A site that mixes opposite charges with exposed hydrophobic side chains asks a binder to pair the former and cover the latter at once. Here that surface is largely helical and belongs to an XRE family transcriptional regulator from Caballeronia, and the binder is an antibody Fv. All structures and binding outcomes below are computed, and none comes from a measurement.

Target: MLSGCHAGGYSVMVTSTVHRAFEPGKLCHPGRLLSEFVLPQLGLSVSQAARDLGVSRQTLHRIFDESAAVTPVMAMRLEALCGIPAMFWLRLQCAHDLGDARTSLTDVLPLIPKYRLSRMAMRQLRAIDGH

Starting Fv: VH: QVQLVQSGAEVRKPGASVKVSCKASGDTFSKNPMSWVRQAPGQGLEWMGSILPEFGLPAYAQKFQGRVTITADESTSTAYMELSSLRSEDTAIYYCARGLKGSRSLGSWGKGTLVTVSS VL: DIQMTQSPSTLSASIGDRVTITCRASEGIDNYLAWYQQKPGKAPKLLIYKISKLESGAPSRFSGSGSGTDFTLTISSLQPDDFATYYCQQGYDSPLTFGGGTKLEIK

Predicted complex (target, then binder):
């Protein structure tokens, strides 16, 4: 199966990619996906995409070079532009940011004391995530 | 230090296909794009396409549309470029090159794979 | 597609000379400009990215400048090891495109 690069097939690709993309530290920044795949597949230049999204070219390039995040506002603009859900963009951004945070906190995290929730409390929280 | 090891030289007849491999080491294979650039004898550099290995999502230059297939295998840290319906003008050195984070500059290059297409 | 025009196509210079090579983009490419050195029989090697950032291991006699559409690679004091062909490349938009090259010959 092709990885769903066509506009008509993006829904299936988005679903599969979202599941894989949620692993922290193993995912490209969503800006890289936008510049390397999404815009080329749509046949949109950076200049045209910026005009259509209502942002500056500089704003887009900051996202492409990973110096700016895909914010919720930008994710909504991207959903309007190309139909890729805002939550897809935000989940990718979150996964990338968690990977960076893990790296930057390597020496700090072991120093934080652990406290344990009860087994029941943990089960209740996990039930929220499972729906 | 990033290192890219390419497969050896190939000779093909017109109409055949060729598949060139590029094994990467020294960085996280899945996080950075891999590009393919070719250079015909005595000519300049021509970008053919790239892939995001983590997703297996390629992009191609329009000139090669329909003839090039770029893939990646995360388990072996290897990218592949296959060019079909070969013509004599496809005789060139084919390079793989590693994209830098945050830019589309090509920071590390393989040694190149000579592909010769002759009757 | 963004066209990259390099000049001159061939340049002859003496050891110790200050050498400049120019590159012009067909539209604004912000700072997404790189320079590569390629010696005969070898792969290209990144020298400069983002207009002026020197790649690790590149000699400090190489520098880059420019903005918008007009860019320059400068070698402050030409050395024998600098005999090569130089390419500019834009990374602003797909497809990635290269200049036609400047062959630097040392006399």
């Amino acid at each position: 199966m092709l990885s769903g690069c066509h506009a008509g097939g993006y829904s299936v690709m988005v679903t599969s990619t979202v599941h894989r993309a949620f692993e922290p530290g193993k995912l490209c920044h969503p800006g890289r996906l936008l510049s390397e795949f999404v815009l080329p597949q749509l046949g949109l230049s950076v200049s045209q995409a910026a005009r259509d999204l209502g942002v500056s070219r500089q704003t887009l390039h900051r996202i492409f070079d990973e110096s700016a995040a895909v914010t919720p506002v930008m994710a909504m603009r991207l959903e309007a532009l190309c139909g890729i859900p805002a939550m897809f963009w935000l989940r990718l951004q979150c996964a990338h940011d968690l990977g960076d945070a893990r790296t930057s906190l390597t020496d700090v995290l072991p120093l934080i004391p652990k406290y344990r929730l009860s087994r029941m409390a943990m089960r209740q929280l996990r039930a929220i995530d499972g729906h | 230090q990033v290192q890219l090891v390419q497969s050896g030289a190939e000779v093909r007849k017109p109409g055949a296909s060729v598949k060139v491999s590029c094994k990467a080491s020294g960085d996280t294979f899945s996080k950075n794009p891999m590009s393919w650039v070719r250079q015909a004898p005595g000519q300049g550099l021509e970008w053919m396409g790239s892939i995001l290995p983590e997703f297996g999502l390629p992009a191609y230059a329009q000139k090669f549309q329909g003839r090039v297939t770029i893939t990646a295998d995360e388990s072996t840290s290897t990218a592949y470029m296959e060019l079909s319906s070969l013509r004599s003008e496809d005789t060139a050195i084919y390079y793989c090159a590693r994209g830098l984070k945050g830019s589309r500059s090509l920071g590390s290059w393989g040694k190149g794979t000579l592909v010769t297409v002759s009757s | 597609d963004i066209q990259m025009t390099q000049s001159p196509s061939t340049l002859s210079a003496s050891i110790g000379d200050r050498v400049t090579i120019t590159c012009r983009a067909s539209e604004g490419i912000d700072n997404y400009l790189a320079w590569y050195q390629q010696k005969p029989g070898k792969a290209p090697k990144l020298l400069i990215y983002k207009i002026s950032k020197l790649e690790s291991g590149a000699p400090s006699r190489f520098s880059g400048s420019g903005s918008g559409t007009d860019f320059t690679l400068t070698i402050s004091s030409l050395q024998p090891d600098d005999f090569a062909t130089y390419y500019c490349q834009q990374g602003y938009d797909s497809p990635l495109t290269f200049g036609g090259g400047t062959k630097l010959e040392i006399k």

H: and L: mark the binder's heavy and light chains, each numbered sequentially. Unprefixed residues belong to the target.

Round 1 tests H:p.Glu54Val in CDR-H2, where the glutamate hydrogen-bonds to Arg20 and the backbone of Leu27 and Cys28. Predicted binding holds about steady, and the starting design remains the running best. Valine loses those bonds and rests against Ala21, while H:Lys31 and H:Leu52 gain packing that may compensate.

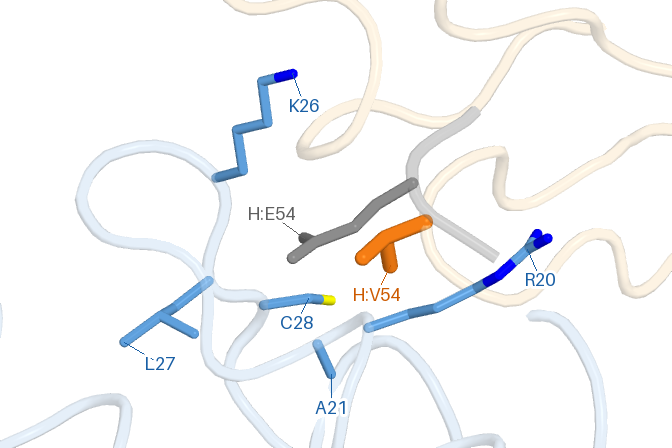
H:p.Glu54Val near Arg20, Ala21, Leu27 and Cys28, with the old side chain gray, the new one orange and target residues blue. Here and below, any dashes link polar atoms that lie close in one sampled model; the description keeps to bonds found in a majority of the models.

Round 2 tests H:p.Arg104Met + L:p.Lys50Arg, in CDR-H3 and CDR-L2. The original residues form salt bridges with Glu36 and Asp65, respectively. The pair greatly weakens predicted binding and is dropped. No reliable complex emerges. Methionine cannot balance the charge of Glu36, a plausible cost, but neither substitution is tested alone.

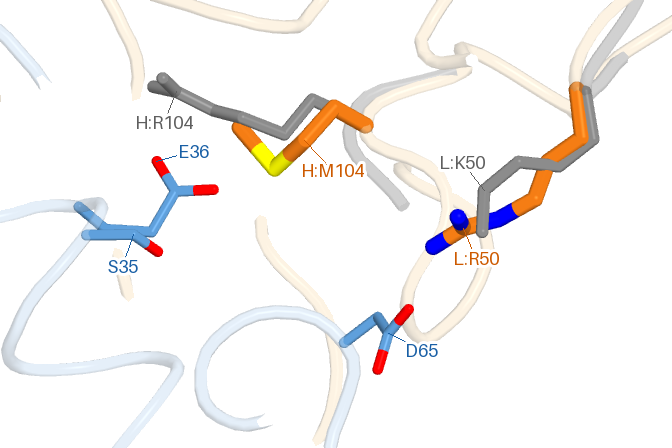
H:p.Arg104Met + L:p.Lys50Arg overlaid on the earlier pose, near Glu36 and Asp65.

Round 3 tests L:p.Ser94Phe in CDR-L3, where serine only grazes Ser35 and Pro40. The prediction is a large regression from the running best, so serine stays. The variant's placement is uncertain; an aromatic ring may need more room than this spot offers.

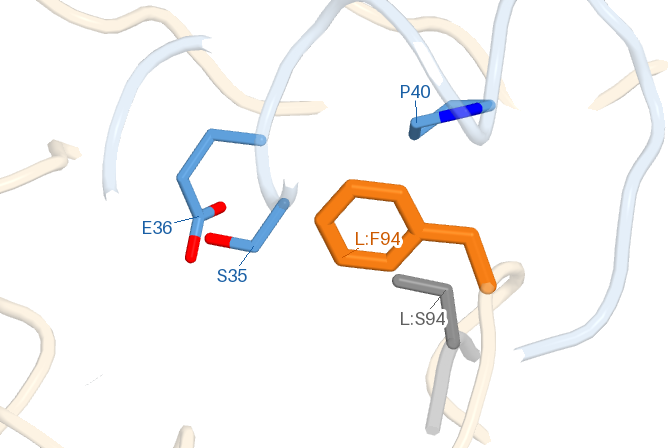
L:p.Ser94Phe near Ser35, Glu36 and Pro40.

Round 4 tests H:p.Leu57Ile, at a CDR-H2 leucine lying against Phe37. The computed binding call is a large loss, and the substitution is discarded. No dependable pose is available to explain it. Isoleucine is similarly hydrophobic but branches nearer the backbone, so shape probably matters.

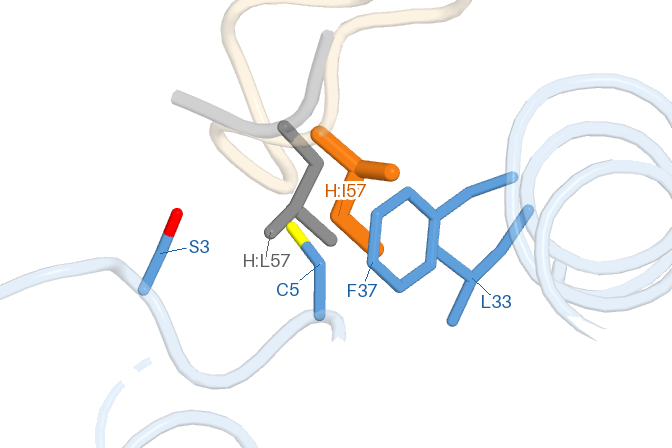
H:p.Leu57Ile overlaid on the earlier pose, near Leu33 and Phe37.

Round 5 tests L:p.Asp93Tyr in CDR-L3. The aspartate contacts Ser45 and Val46 and hydrogen-bonds to the Val46 backbone. Tyrosine renders the binder far less sticky in the model and is not kept. The complex is poorly defined, but a bulky ring is unlikely to reproduce a short carboxylate's backbone bond.

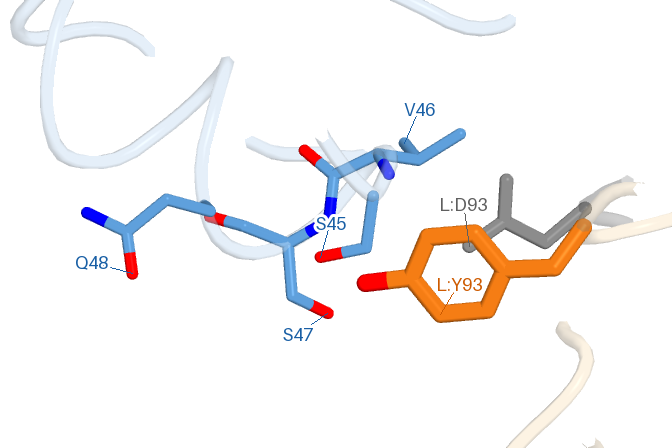
L:p.Asp93Tyr overlaid on the earlier pose, near Ser45 and Val46.

Round 6 tests L:p.Tyr92Glu, at the neighbouring tyrosine that lies against Val46 and His61. Predicted binding is much higher, and this becomes the running best. Glutamate retains both contacts, adding a salt bridge with Arg57 and a hydrogen bond to His61. L:Asp30 also meets His61, while L:Tyr32 loses its bond to it. Pairing the charge of Arg57 likely drives the gain.

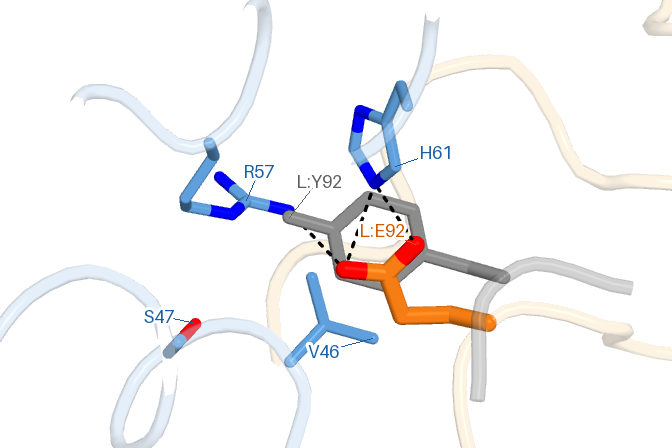
L:p.Tyr92Glu near Val46, Arg57 and His61.

Round 7 tests H:p.Leu57Asn, returning to the leucine on Phe37. It sharply weakens predicted binding, so leucine stays. No trustworthy pose results. Asparagine has roughly leucine's outline but is polar; together with the isoleucine result, this suggests that Phe37 needs both the shape and the hydrophobicity.

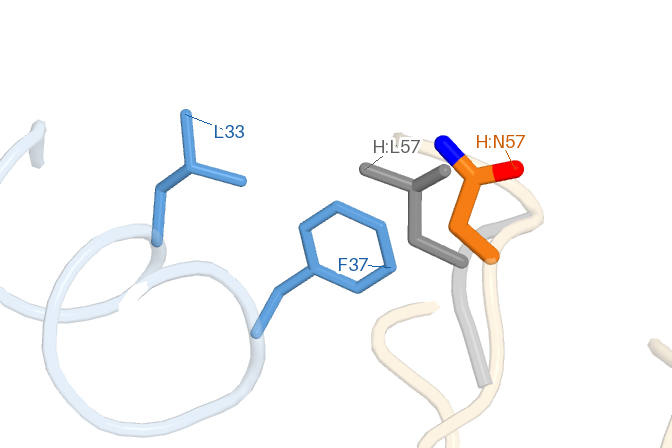
H:p.Leu57Asn overlaid on the earlier pose, near Leu33 and Phe37.

Round 8 tests L:p.Tyr32Arg in CDR-L1. The tyrosine touches His61 and Asp65 and hydrogen-bonds to the latter. The model shows an improvement on the running best, and arginine is carried forward. It still packs against His61, bonds to that residue's backbone and forms a salt bridge with Asp65. Giving the aspartate a charged partner in place of a neutral one probably helps.

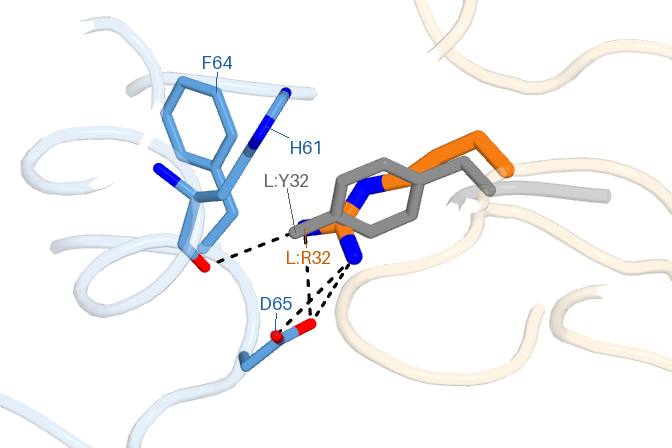
L:p.Tyr32Arg near His61, Phe64 and Asp65.

Round 9 tests H:p.Ala59Val in CDR-H2, where alanine touches Pro40. The predicted binding call is essentially no change, and alanine is retained. Valine reaches Phe37 and Gln41 as well as Pro40, so there seems to be room here, but little reward for filling it.

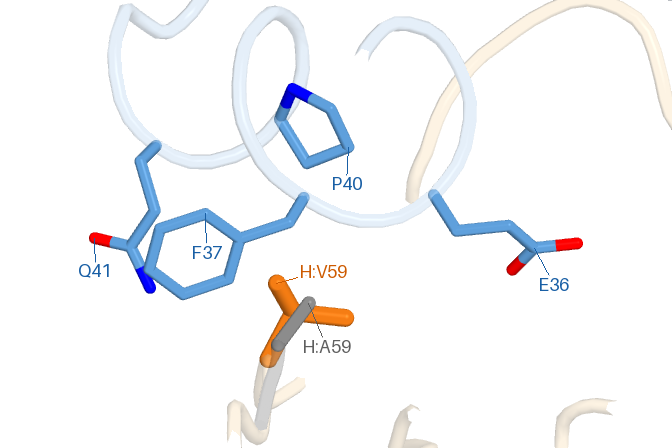
H:p.Ala59Val near Phe37, Pro40 and Gln41.

Round 10 tests H:p.Ser30Asn + H:p.Asn32Tyr in CDR-H1. The serine skims Lys26, and the asparagine hydrogen-bonds to Arg32. Together they make the binder stickier in the model, giving a new running best. H:Asn30 only brushes Lys26 and Cys28, and H:Tyr32 is similarly close to just touching Arg32 and Glu66. Elsewhere, H:Ser50 bonds to Glu36, and H:Gly99 and H:Lys101 make backbone hydrogen bonds to Arg32, while H:Lys31 loses one and H:Glu54 loses its bond to Leu27. The benefit may come from resettled loops and cannot be assigned to either substitution.

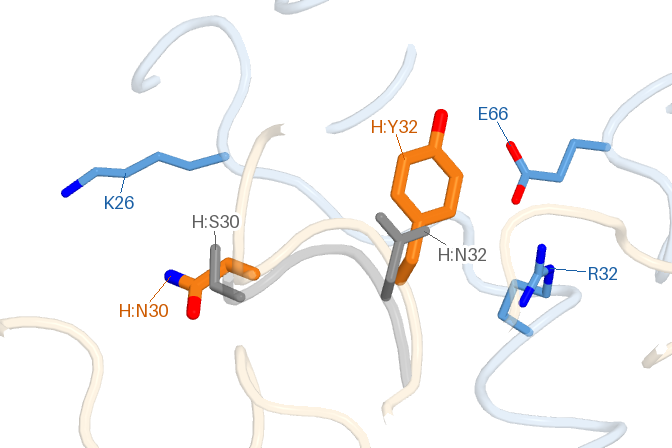
H:p.Ser30Asn + H:p.Asn32Tyr near Lys26, Arg32 and Glu66.

Round 11 tests L:p.Ser94Tyr, with the serine now resting on Pro40. Predicted binding is much lower, and the running best stands. Tyrosine packs against Glu36 and Pro40 and hydrogen-bonds to Glu36, but the bonds from H:Ser50 to Glu36 and from H:Glu54 to Cys28 disappear. As with phenylalanine, the bulk may disturb the surrounding fit.

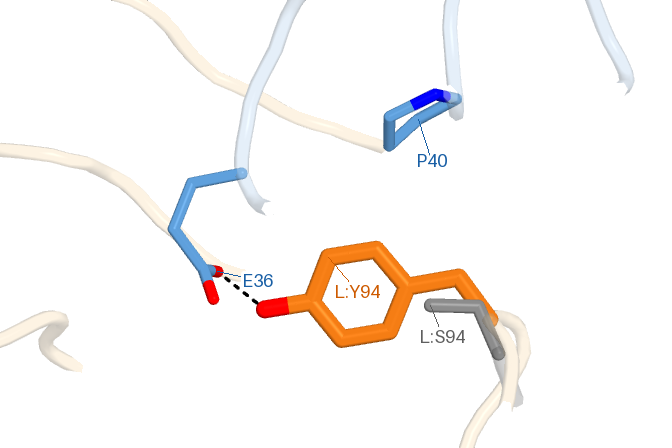
L:p.Ser94Tyr near Glu36 and Pro40.

Round 12 tests H:p.Gly102Leu in CDR-H3, where glycine lightly touches Arg32, Phe64 and Asp65. It weakens predicted binding and is set aside. Leucine presses against Asp65 and Glu66, and the bonds from H:Ser50 to Glu36 and from H:Lys101 to Arg32 are lost. A hydrophobic group suits two carboxylates poorly, and the loop may need glycine's flexibility.

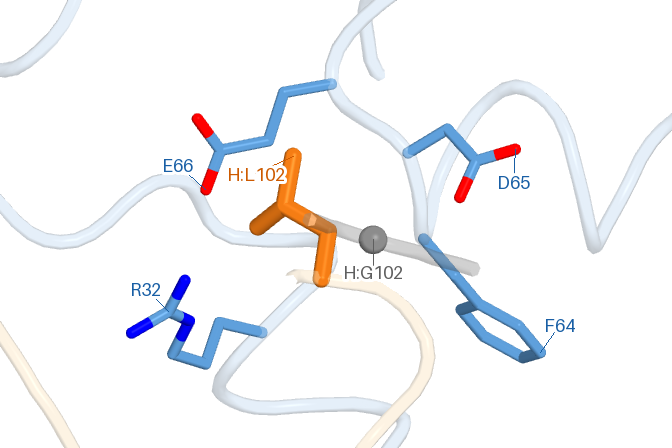
H:p.Gly102Leu near Arg32, Asp65 and Glu66.

Round 13 tests H:p.Gly102Leu + L:p.Ser94Tyr, replacing the glycine beside Asp65 and the serine on Pro40 together. The prediction is a large regression from the running best, and neither is kept. Leucine meets Asp65 and tyrosine again bonds to Glu36, but H:Ser50, H:Gly99 and H:Lys101 lose their hydrogen bonds. Neither substitution appears to offset the other's cost.

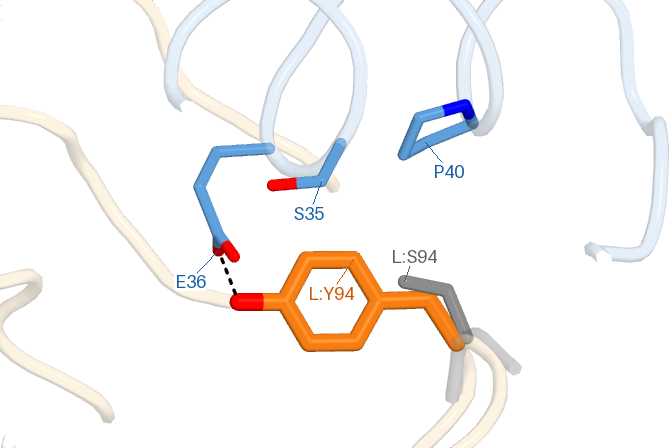
L:p.Ser94Tyr in the double variant, near Ser35, Glu36 and Pro40.

Round 14 tests H:p.Glu54Val on the current running best, where the glutamate packs against Leu27 and Cys28 and bonds to the Cys28 backbone. The computed binding call is a loss, so glutamate stays. Valine touches Ala21 and Cys28 without that bond, and a new salt bridge from H:Glu74 to Arg20 apparently fails to compensate. The same substitution was neutral in round 1, a difference the contacts do not clearly explain.

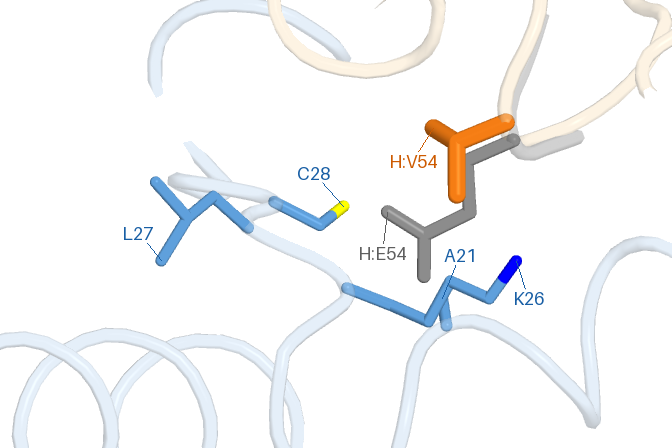
H:p.Glu54Val near Ala21, Leu27 and Cys28.

The best design overall comes from round 10 and carries H:p.Ser30Asn + H:p.Asn32Tyr + L:p.Tyr32Arg + L:p.Tyr92Glu. Its interface is modelled with confidence, and its predicted binding is far stronger than at the start.

Final Fv: VH: QVQLVQSGAEVRKPGASVKVSCKASGDTFNKYPMSWVRQAPGQGLEWMGSILPEFGLPAYAQKFQGRVTITADESTSTAYMELSSLRSEDTAIYYCARGLKGSRSLGSWGKGTLVTVSS VL: DIQMTQSPSTLSASIGDRVTITCRASEGIDNRLAWYQQKPGKAPKLLIYKISKLESGAPSRFSGSGSGTDFTLTISSLQPDDFATYYCQQGEDSPLTFGGGTKLEIK

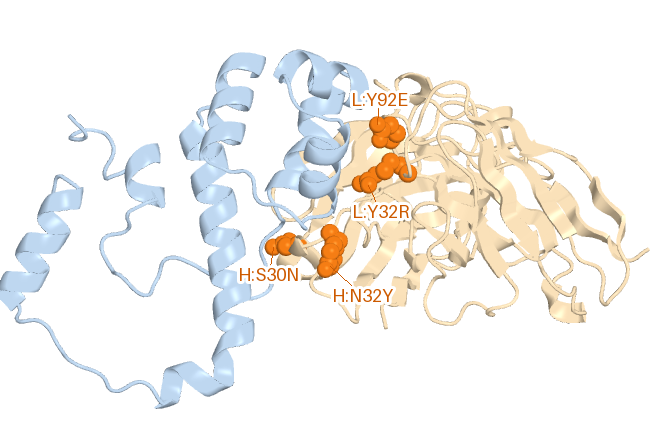
The final complex, with the target pale blue, the binder pale orange and the substituted side chains as orange spheres.

Against this target, the predictions favor matched charges: glutamate at L:92 for Arg57 and His61, and arginine at L:32 for Asp65. They support keeping the salt bridges from H:Arg104 to Glu36 and from L:Lys50 to Asp65, although these were only changed together. Phe37 is best served by leucine at H:57, with H:Leu52 and H:Phe55 covering Leu33 nearby. The target's backbone at Val46 and Cys28 suits L:Asp93 and, in the final design, H:Glu54. Arg32 is held by backbone bonds from CDR-H3, with H:Asn30 and H:Tyr32 favored as a pair. The predictions favor keeping L:94 and H:102 small, and avoiding aromatics at L:93 and L:94, isoleucine or asparagine at H:57, and added bulk that gains contacts at the expense of existing hydrogen bonds.